# Editing a minibinder against TusA

The target is the sulfurtransferase TusA from Burkholderiales, and the binder is a 78-residue minibinder that meets it with two helices.

Target sequence: MSASDATGGAGELPAHQHEVDATGLNCPLPILRAKKALAQMGSGDVLRVLTTDPNAVRDFQAFSRQTGNALLAQQSDDGRTAHFLRRR

Starting binder: DEDEDEDDEEDLEILDRIEKILRKLQKIQERIIERIIDKYEKSGGSSSEVEKLVERLRQRFSKKQFNILLKILDKADD

Computed backbone of the complex, before any changes:
């Protein structure tokens, strides 16, 4: 057994350089907050976005497909979801 | 000074403006939902039917707002 199942930023989640708290916001406002943060990031940087609206899961998936910002991971925990996006 | 980040700065202003519009739109949508609830209750509609109607409307609004936002963002990248 290895300690690789430990949580270094929640286990196998990507490292991130930027974070946005979009909890409490109704979709699609979290998408807009993420886009604003991505616009201020360099290509290849990773943004961690926190949300509470269940619709954000599908919305970030569609956002990633439409804009080319890679959705690296989504991790839900106790009514919150962290979305990890890499700036194209 | 090189203006290589001109699109990024205009993008931030545009995104801020879009956020203001979306906030206003969400307020308008809640007012519309309130009016529909009032009309439905005045016609004798049940609480259960109103809840289902409100959920459908909120889902439609959310989907429309998201699709419009993606379309705007795609054009801004052109």
């Amino acid at each position: 057994m290895s300690a690789s199942d430990a949580t270094g930023g929640a286990g196998e989640l990507p490292a991130h350089q930027h974070e946005v708290d979009a909890t409490g916001l109704n979709c699609p406002l979290p998408i807009l907050r993420a886009k604003k943060a991505l616009a201020q990031m360099g290509s290849g940087d990773v943004l961690r976005v926190l949300t509470t609206d269940p619709n954000a899961v599908r919305d970030f998936q569609a956002f990633s497909r439409q804009t080319g910002n890679a959705l690296l991971a989504q991790q839900s925990d106790d009514g919150r979801t962290a979305h990890f996006l890499r700036r194209r | 000074d090189e203006d290589e980040d001109e699109d990024d700065e205009e993008d931030l202003e545009i995104l801020d403006r879009i956020e203001k519009i979306l906030r206003k739109l969400q307020k308008i949508q809640e007012r519309i939902i309130e009016r529909i609830i009032d009309k439905y209750e005045k016609s004798g509609g049940s609480s259960s039917e109103v809840e289902k109607l409100v959920e459908r409307l909120r889902q439609r609004f959310s989907k429309k707002q998201f699709n419009i936002l993606l379309k705007i963002l795609d054009k801004a990248d052109d």

The target's site runs from a loop carrying Cys27 and Pro28 across a hydrophobic helical surface of Leu29, Ile31, Leu32 and Phe63, bordered by the positively charged Arg33, Lys35 and Lys36.

All structures and binding effects here are computed, and none has been tested experimentally. Each mutant is built from and compared with the reference, the best design so far. Residues belong to the binder unless assigned to the target.

## L73F and D74E

Would I regret ordering L73F with D74E?

Result: No, predicted binding improves. On helix 2, Phe73 keeps leucine's contacts with target Lys35 and Phe63 and also reaches target Ile31. Glu74 grazes target Gln66, where aspartate had no lasting partner. The ring may fill the hydrophobic surface better, though either edit could be responsible. Both carry forward.

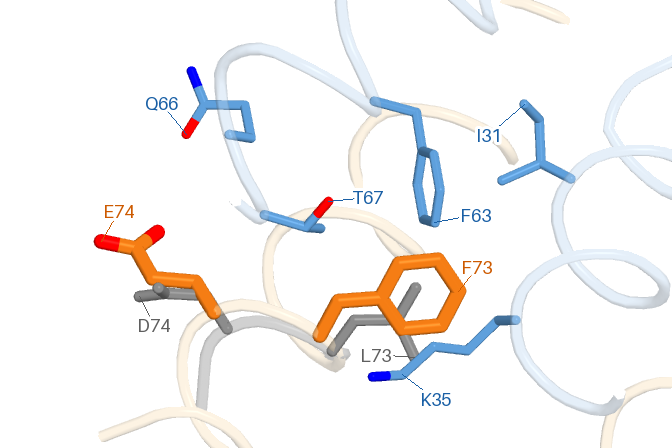
L73F and D74E, with old side chains gray, new ones orange, and target residues including Ile31, Phe63 and Gln66 blue. Throughout, dashed lines are the polar contacts of just the one model drawn; a bond that most other predictions lack is treated as absent in the text.

## Q65F and D77L

Do Q65F and D77L weaken the interaction?

Result: Yes, the modelled interaction weakens, so the reference stands. On helix 2, Phe65 lies against target Pro28 as glutamine did. Leu77 touches target Thr67 but gives up aspartate's salt bridges to target Lys35 and Arg88, plausibly a poor exchange.

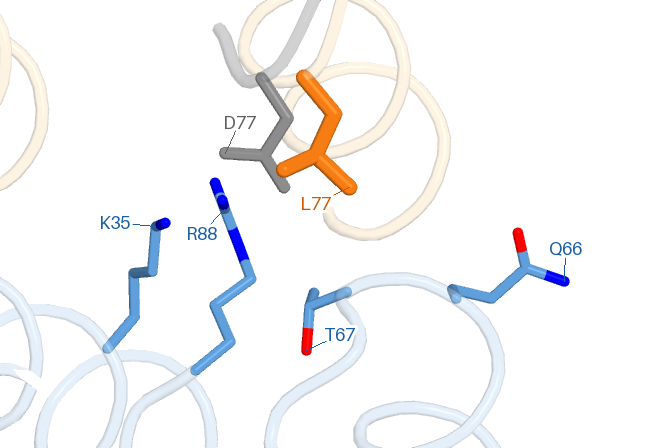
D77L beside target Lys35, Thr67 and Arg88.

## L15Y and F66L

Are L15Y and F66L likely to make the binder stickier?

Result: Yes, it is predicted to be far stickier. On helix 1, Tyr15 retains target Lys35 and Lys36, trades target Leu32 for Ala39, and hydrogen-bonds to that Lys35, which a leucine side chain cannot do. On helix 2, the smaller Leu66 keeps target Pro28, Ile31 and Asp59, leaving target Ala62 to binder Leu70. Either the new bond or the repacking may help, and both edits join the reference.

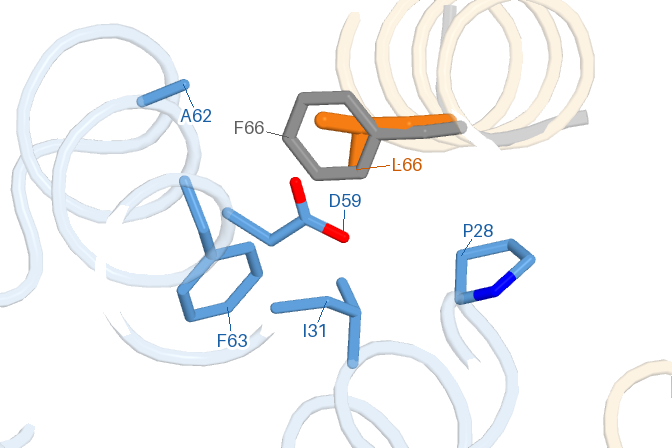
F66L among target Pro28, Ile31, Asp59 and Ala62.

## Y15L and I18T

What is the binding outcome of Y15L with I18T?

Result: A predicted reduction, so neither is kept. Leu15 regains target Leu32 but loses target Ala39 and the hydrogen bond to target Lys35. Nearby, Thr18 still meets target Leu32, with less hydrophobic surface than isoleucine. This hints that Tyr15 matters, although threonine may share the blame.

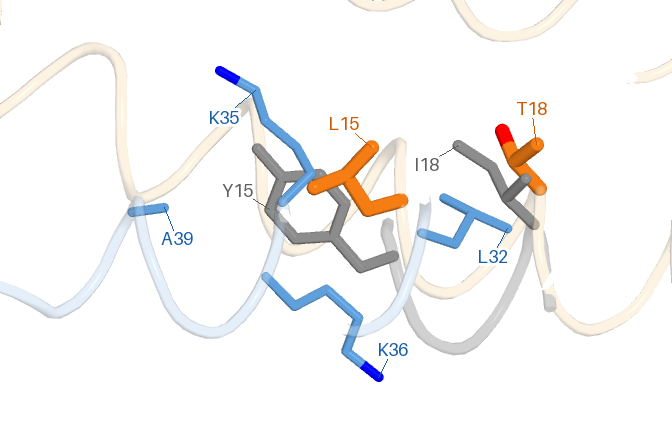
Y15L and I18T near target Leu32, Lys35 and Ala39.

## Q65M and F73D

I need a binder at least as good as the reference. Does Q65M with F73D clear that bar?

Result: No, its predicted binding falls far short. Met65 preserves the contact with target Pro28. Asp73 forms a salt bridge to target Lys35 but abandons target Leu32 and Phe63, and Tyr15 loses its hydrogen bond. A charge pair apparently cannot replace hydrophobic packing here.

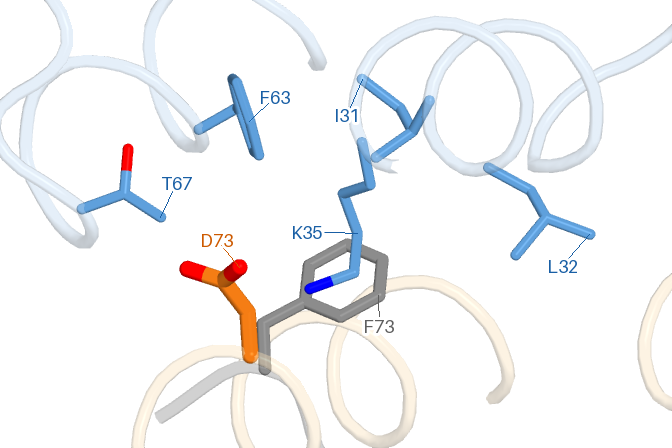
F73D beside target Leu32, Lys35 and Phe63.

## E19D and L70Y

Is E19D with L70Y an order I would regret?

Result: Probably; computed binding gets worse. On helix 1, the shorter Asp19 still pairs with target Arg33 but no longer packs against it or target Leu29. On helix 2, Tyr70 holds target Phe63 and Gln66 but loses Ala62. Poorer packing at either position could explain the decline.

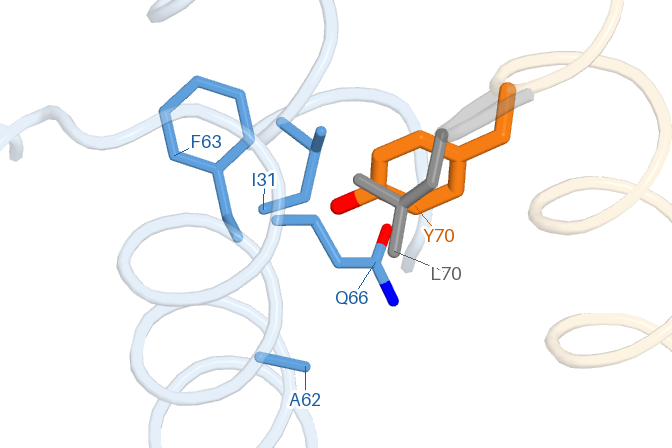
L70Y near target Ala62, Phe63 and Gln66.

## Y15H and D77E

Does Y15H with D77E loosen the interaction?

Result: Yes, greatly, in the prediction. His15 rests against target Leu32, Lys35 and Lys36 without tyrosine's hydrogen bond. Glu77 pairs with target Arg88 instead of Lys35. Target Lys35 thus loses polar partners on both binder helices, which may be why mild-looking edits cost so much.

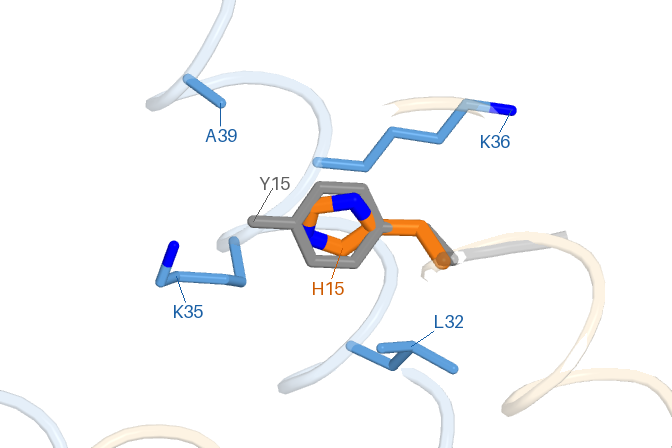
Y15H beside target Leu32, Lys35 and Lys36.

## E2Q and L69W

Should E2Q with L69W give a stickier binder?

Result: No, it is expected to be far less sticky. Position 2, in a loop, has no stable target contact either way. On helix 2, Trp69 keeps leucine's contact with target Pro28 but loses target Leu32, and Gln59 loses its hydrogen bond to target Asn55. Tryptophan is probably too bulky here.

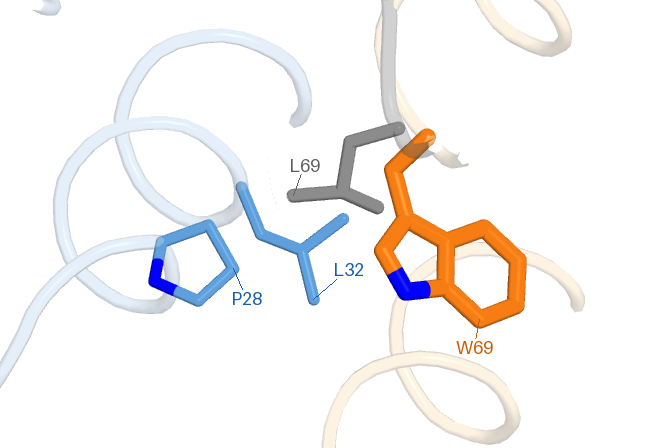
L69W beside target Pro28 and Leu32.

## E19Y and Q65R

What happens to binding with E19Y and Q65R?

Result: It is predicted to decline. Tyr19 still covers target Leu29 and Leu32 but cannot form glutamate's salt bridge to target Arg33, and Asp16 loses its bridge to target Lys36. Arg65 adds a hydrogen bond to the backbone of target Cys27, seemingly too little compensation.

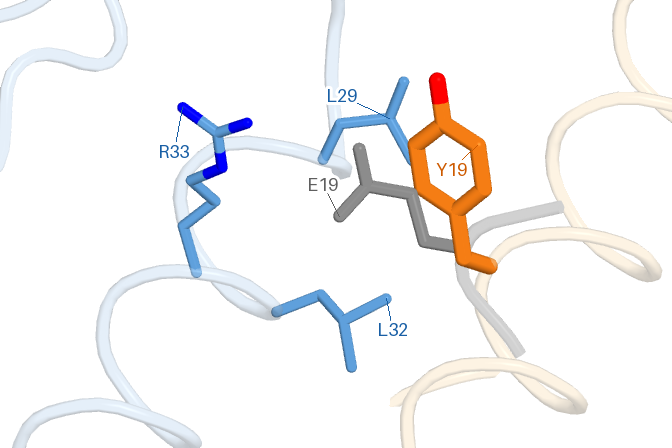
E19Y near target Leu29, Leu32 and Arg33.

## D16A and D77G

Does the mutant with D16A and D77G at least match the reference?

Result: No, modelled binding falls short. Ala16 on helix 1 loses the salt bridge to target Lys36, and Gly77 loses the one to target Lys35. Neither makes a lasting replacement contact, suggesting that acids suit this basic border.

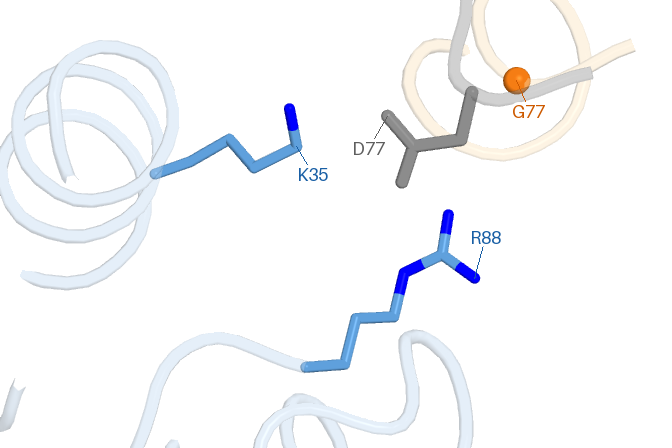
D77G with target Lys35 and Arg88.

## I18F and R23D

Would I be sorry to have ordered I18F with R23D?

Result: Probably; predicted binding worsens. Phe18 meets target Leu32 as isoleucine did. Further along helix 1, Asp23 removes a positive charge near target Arg33 but only skims target Leu29, which Glu19 also releases. Arginine's long chain may contribute more through packing than it costs in repulsion, or Phe18 may fit poorly.

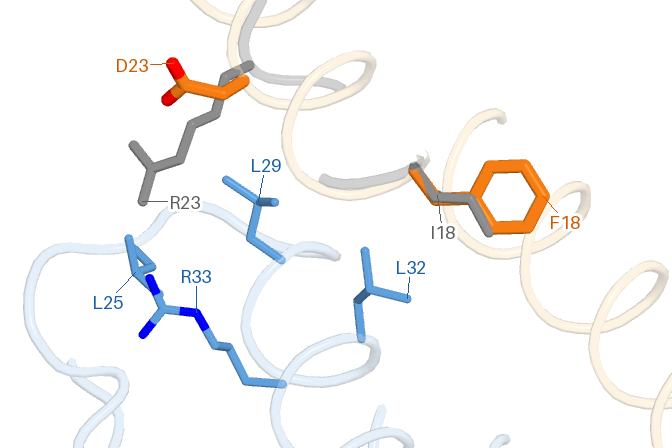
I18F and R23D near target Leu29, Leu32 and Arg33.

## E19V and L22F

Do E19V and L22F weaken the binder's hold?

Result: Yes, the computed hold is much weaker. Val19 loses the salt bridge to target Arg33 and only brushes target Leu29 and Leu32. On helix 1, Phe22 contacts target Pro28 where leucine met Leu29. The binder shifts, parting Leu12 from target Gln40 and Asp16 from target Lys36, so the cost may be spread along the helix.

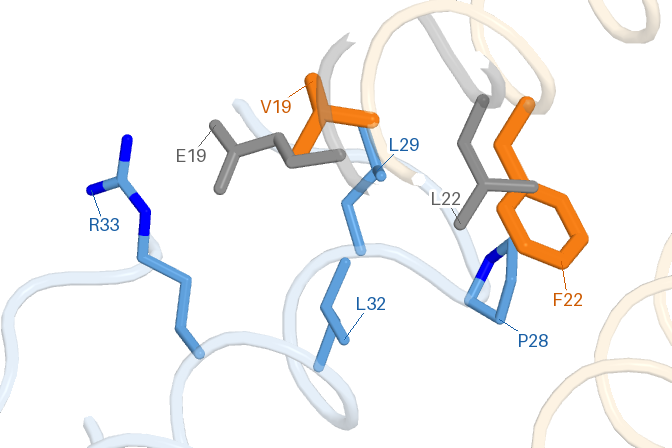
E19V and L22F with target Pro28, Leu29, Leu32 and Arg33.

## L12N and D16R

Is L12N with D16R likely to add stickiness?

Result: No, the mutant is predicted to be less sticky. On helix 1, Asn12 gives up leucine's packing against target Gln40 and scarcely reaches target Lys36. Arg16 loses the salt bridge to that lysine, and its positive charge is presumably unwelcome there.

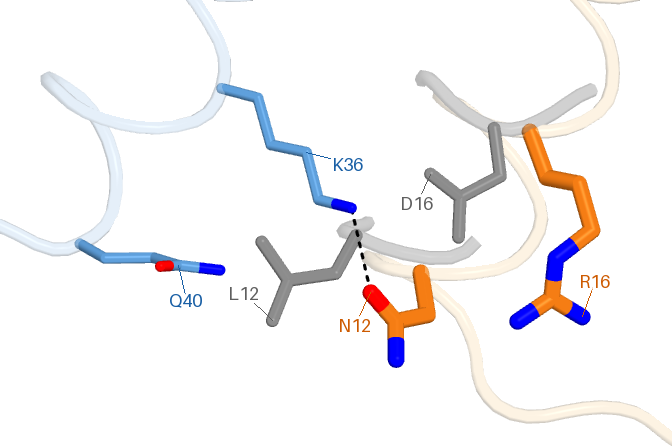
L12N and D16R near target Lys36 and Gln40.

## E19W and F73E

How does binding respond to E19W with F73E?

Result: With a large predicted reduction. Trp19 extends its packing to target Leu25 but sacrifices the salt bridge to target Arg33. Glu73 keeps none of phenylalanine's contacts, and target Lys35 loses its bonds to binder Tyr15 and Asp77. Again, an acid seems ill suited to position 73.

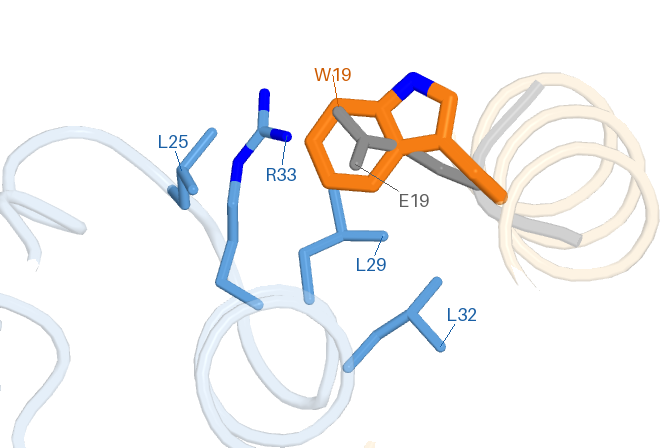
E19W among target Leu25, Leu29, Leu32 and Arg33.

## L70F and F73L

Does L70F with F73L meet the bar set by the reference?

Result: Yes, it roughly matches it in predicted binding, and the reference stays. Phe70 touches target Ala62, Phe63 and Gln66, as leucine did. Leu73 keeps target Lys35 but loses Leu32 and Phe63. The contacts do not explain why this loss is tolerated.

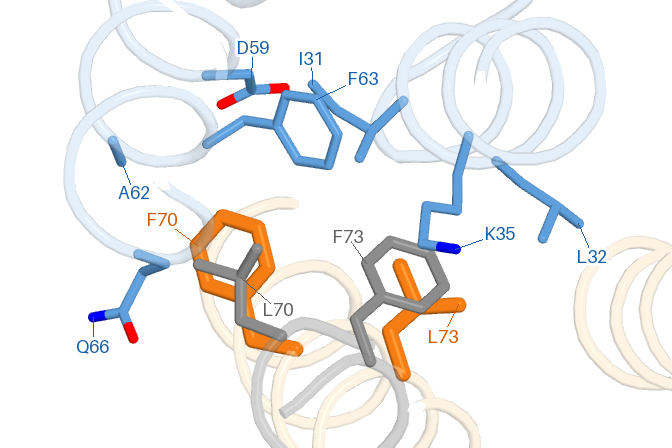
L70F and F73L near target Leu32, Lys35, Phe63 and Gln66.

## L22F and K52R

Would I regret choosing L22F with K52R?

Result: No, modelled binding improves, and both edits carry forward. Phe22 again exchanges target Leu29 for Pro28, while position 52 on helix 2 has no steady target partner before or after. Ser62 moves its hydrogen bond from target Cys27 to Asn55, and Leu69 gains target Ile31. Aromatic rings often pack well against proline, a plausible source of the gain. The earlier setback with L22F therefore probably involves its companion, E19V.

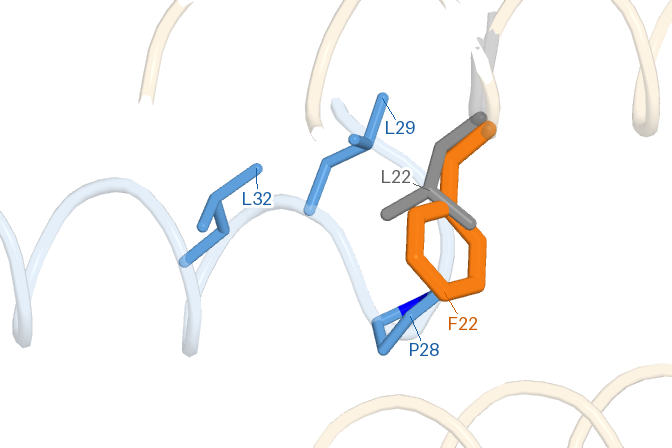
L22F beside target Pro28, Leu29 and Leu32.

## E2L and L70F

Does E2L with L70F weaken the interaction?

Result: No, the predicted interaction is essentially unaffected, and neither edit is adopted. Leu2 makes no lasting target contact. Phe70 adds target Ala62 but lacks Leu70's backbone hydrogen bond to target Gln66. This position appears to accept either hydrophobic residue.

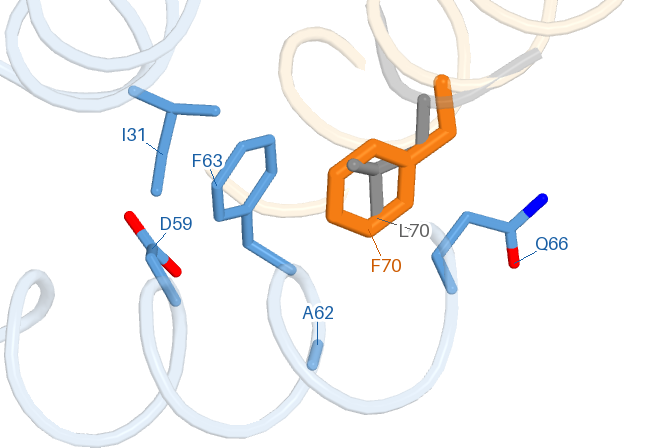
L70F among target Ala62, Phe63 and Gln66.

## E74Y and D77I

Are E74Y and D77I likely to help the binder stick?

Result: No, it is predicted to be far less sticky. In the reference, Glu74 only grazes target Gln66, and Asp77 target Lys35 and Thr67. The mutant cannot be placed reliably, so its contacts offer no explanation. Losing negative charge near a basic surface is one possibility.

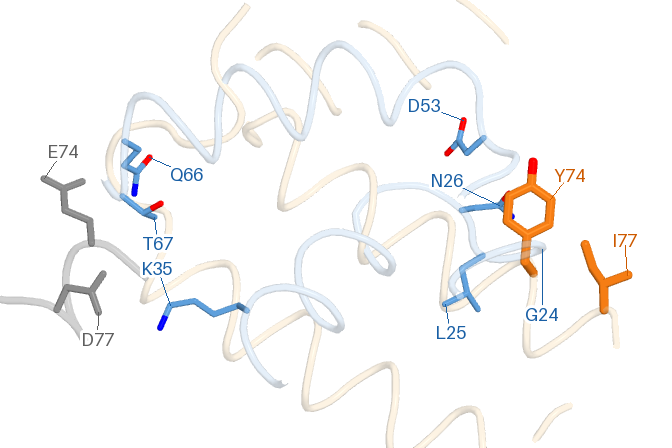
E74Y and D77I laid onto the reference pose, with target Lys35, Gln66 and Thr67.

## E19Q and E74L

What do E19Q and E74L do to binding?

Result: They sharply reduce predicted binding. Neutral Gln19 cannot reproduce the salt bridge to target Arg33, and Leu74 removes the acid near target Gln66. The modelled placement is uncertain, so lost charge remains a tentative explanation.

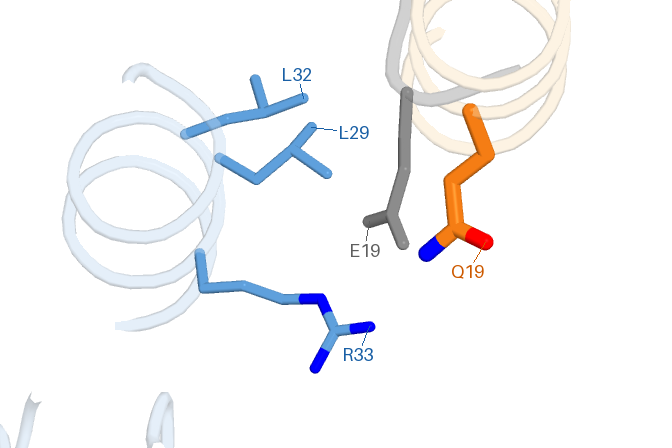
E19Q laid onto the reference pose, with target Leu29, Leu32 and Arg33.

## The final design

The best design is the mutant that adds L22F and K52R to the retained L73F, D74E, L15Y and F66L. It is predicted to bind far better than the start, with a confidently modelled interface.

Final binder: DEDEDEDDEEDLEIYDRIEKIFRKLQKIQERIIERIIDKYEKSGGSSSEVERLVERLRQRFSKKQLNILLKIFEKADD

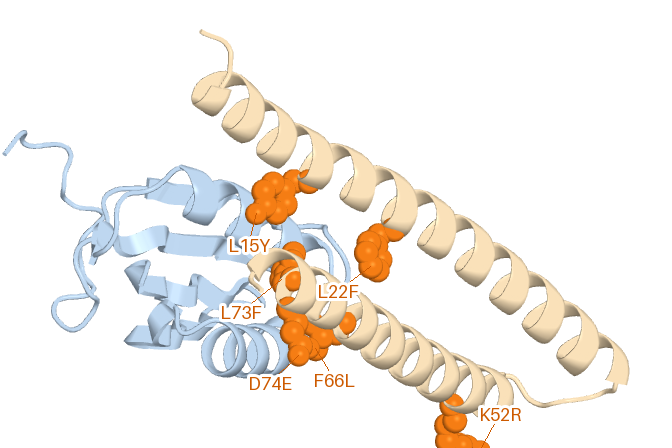
The final complex, with the target pale blue, the binder pale orange and side chains that differ from the start as orange spheres.

## What this target wants

Because the edits come in pairs, preferences at single positions are inferences. The predictions favor a hydrophobic center over target Pro28, Ile31, Leu32 and Phe63, supplied by Ile18, Phe22, Leu66, Leu69, Leu70 and Phe73. Phenylalanine is also tolerated at 70, and alongside it leucine is tolerated at 73.

Around that center, they favor partners for the target's positive charges: Tyr15 packing against and hydrogen-bonding to target Lys35, Asp16 pairing with target Lys36, and Glu19 reaching target Arg33 while covering target Leu32. They also favor keeping Glu74 and Asp77, despite their light contacts in the final model.

The predictions argue against acids at 73, tryptophan at 69, and replacing Tyr15, Glu19 or Asp77, even with similar residues. Above all, they disfavor trading the acids along the target's basic border for hydrophobic side chains.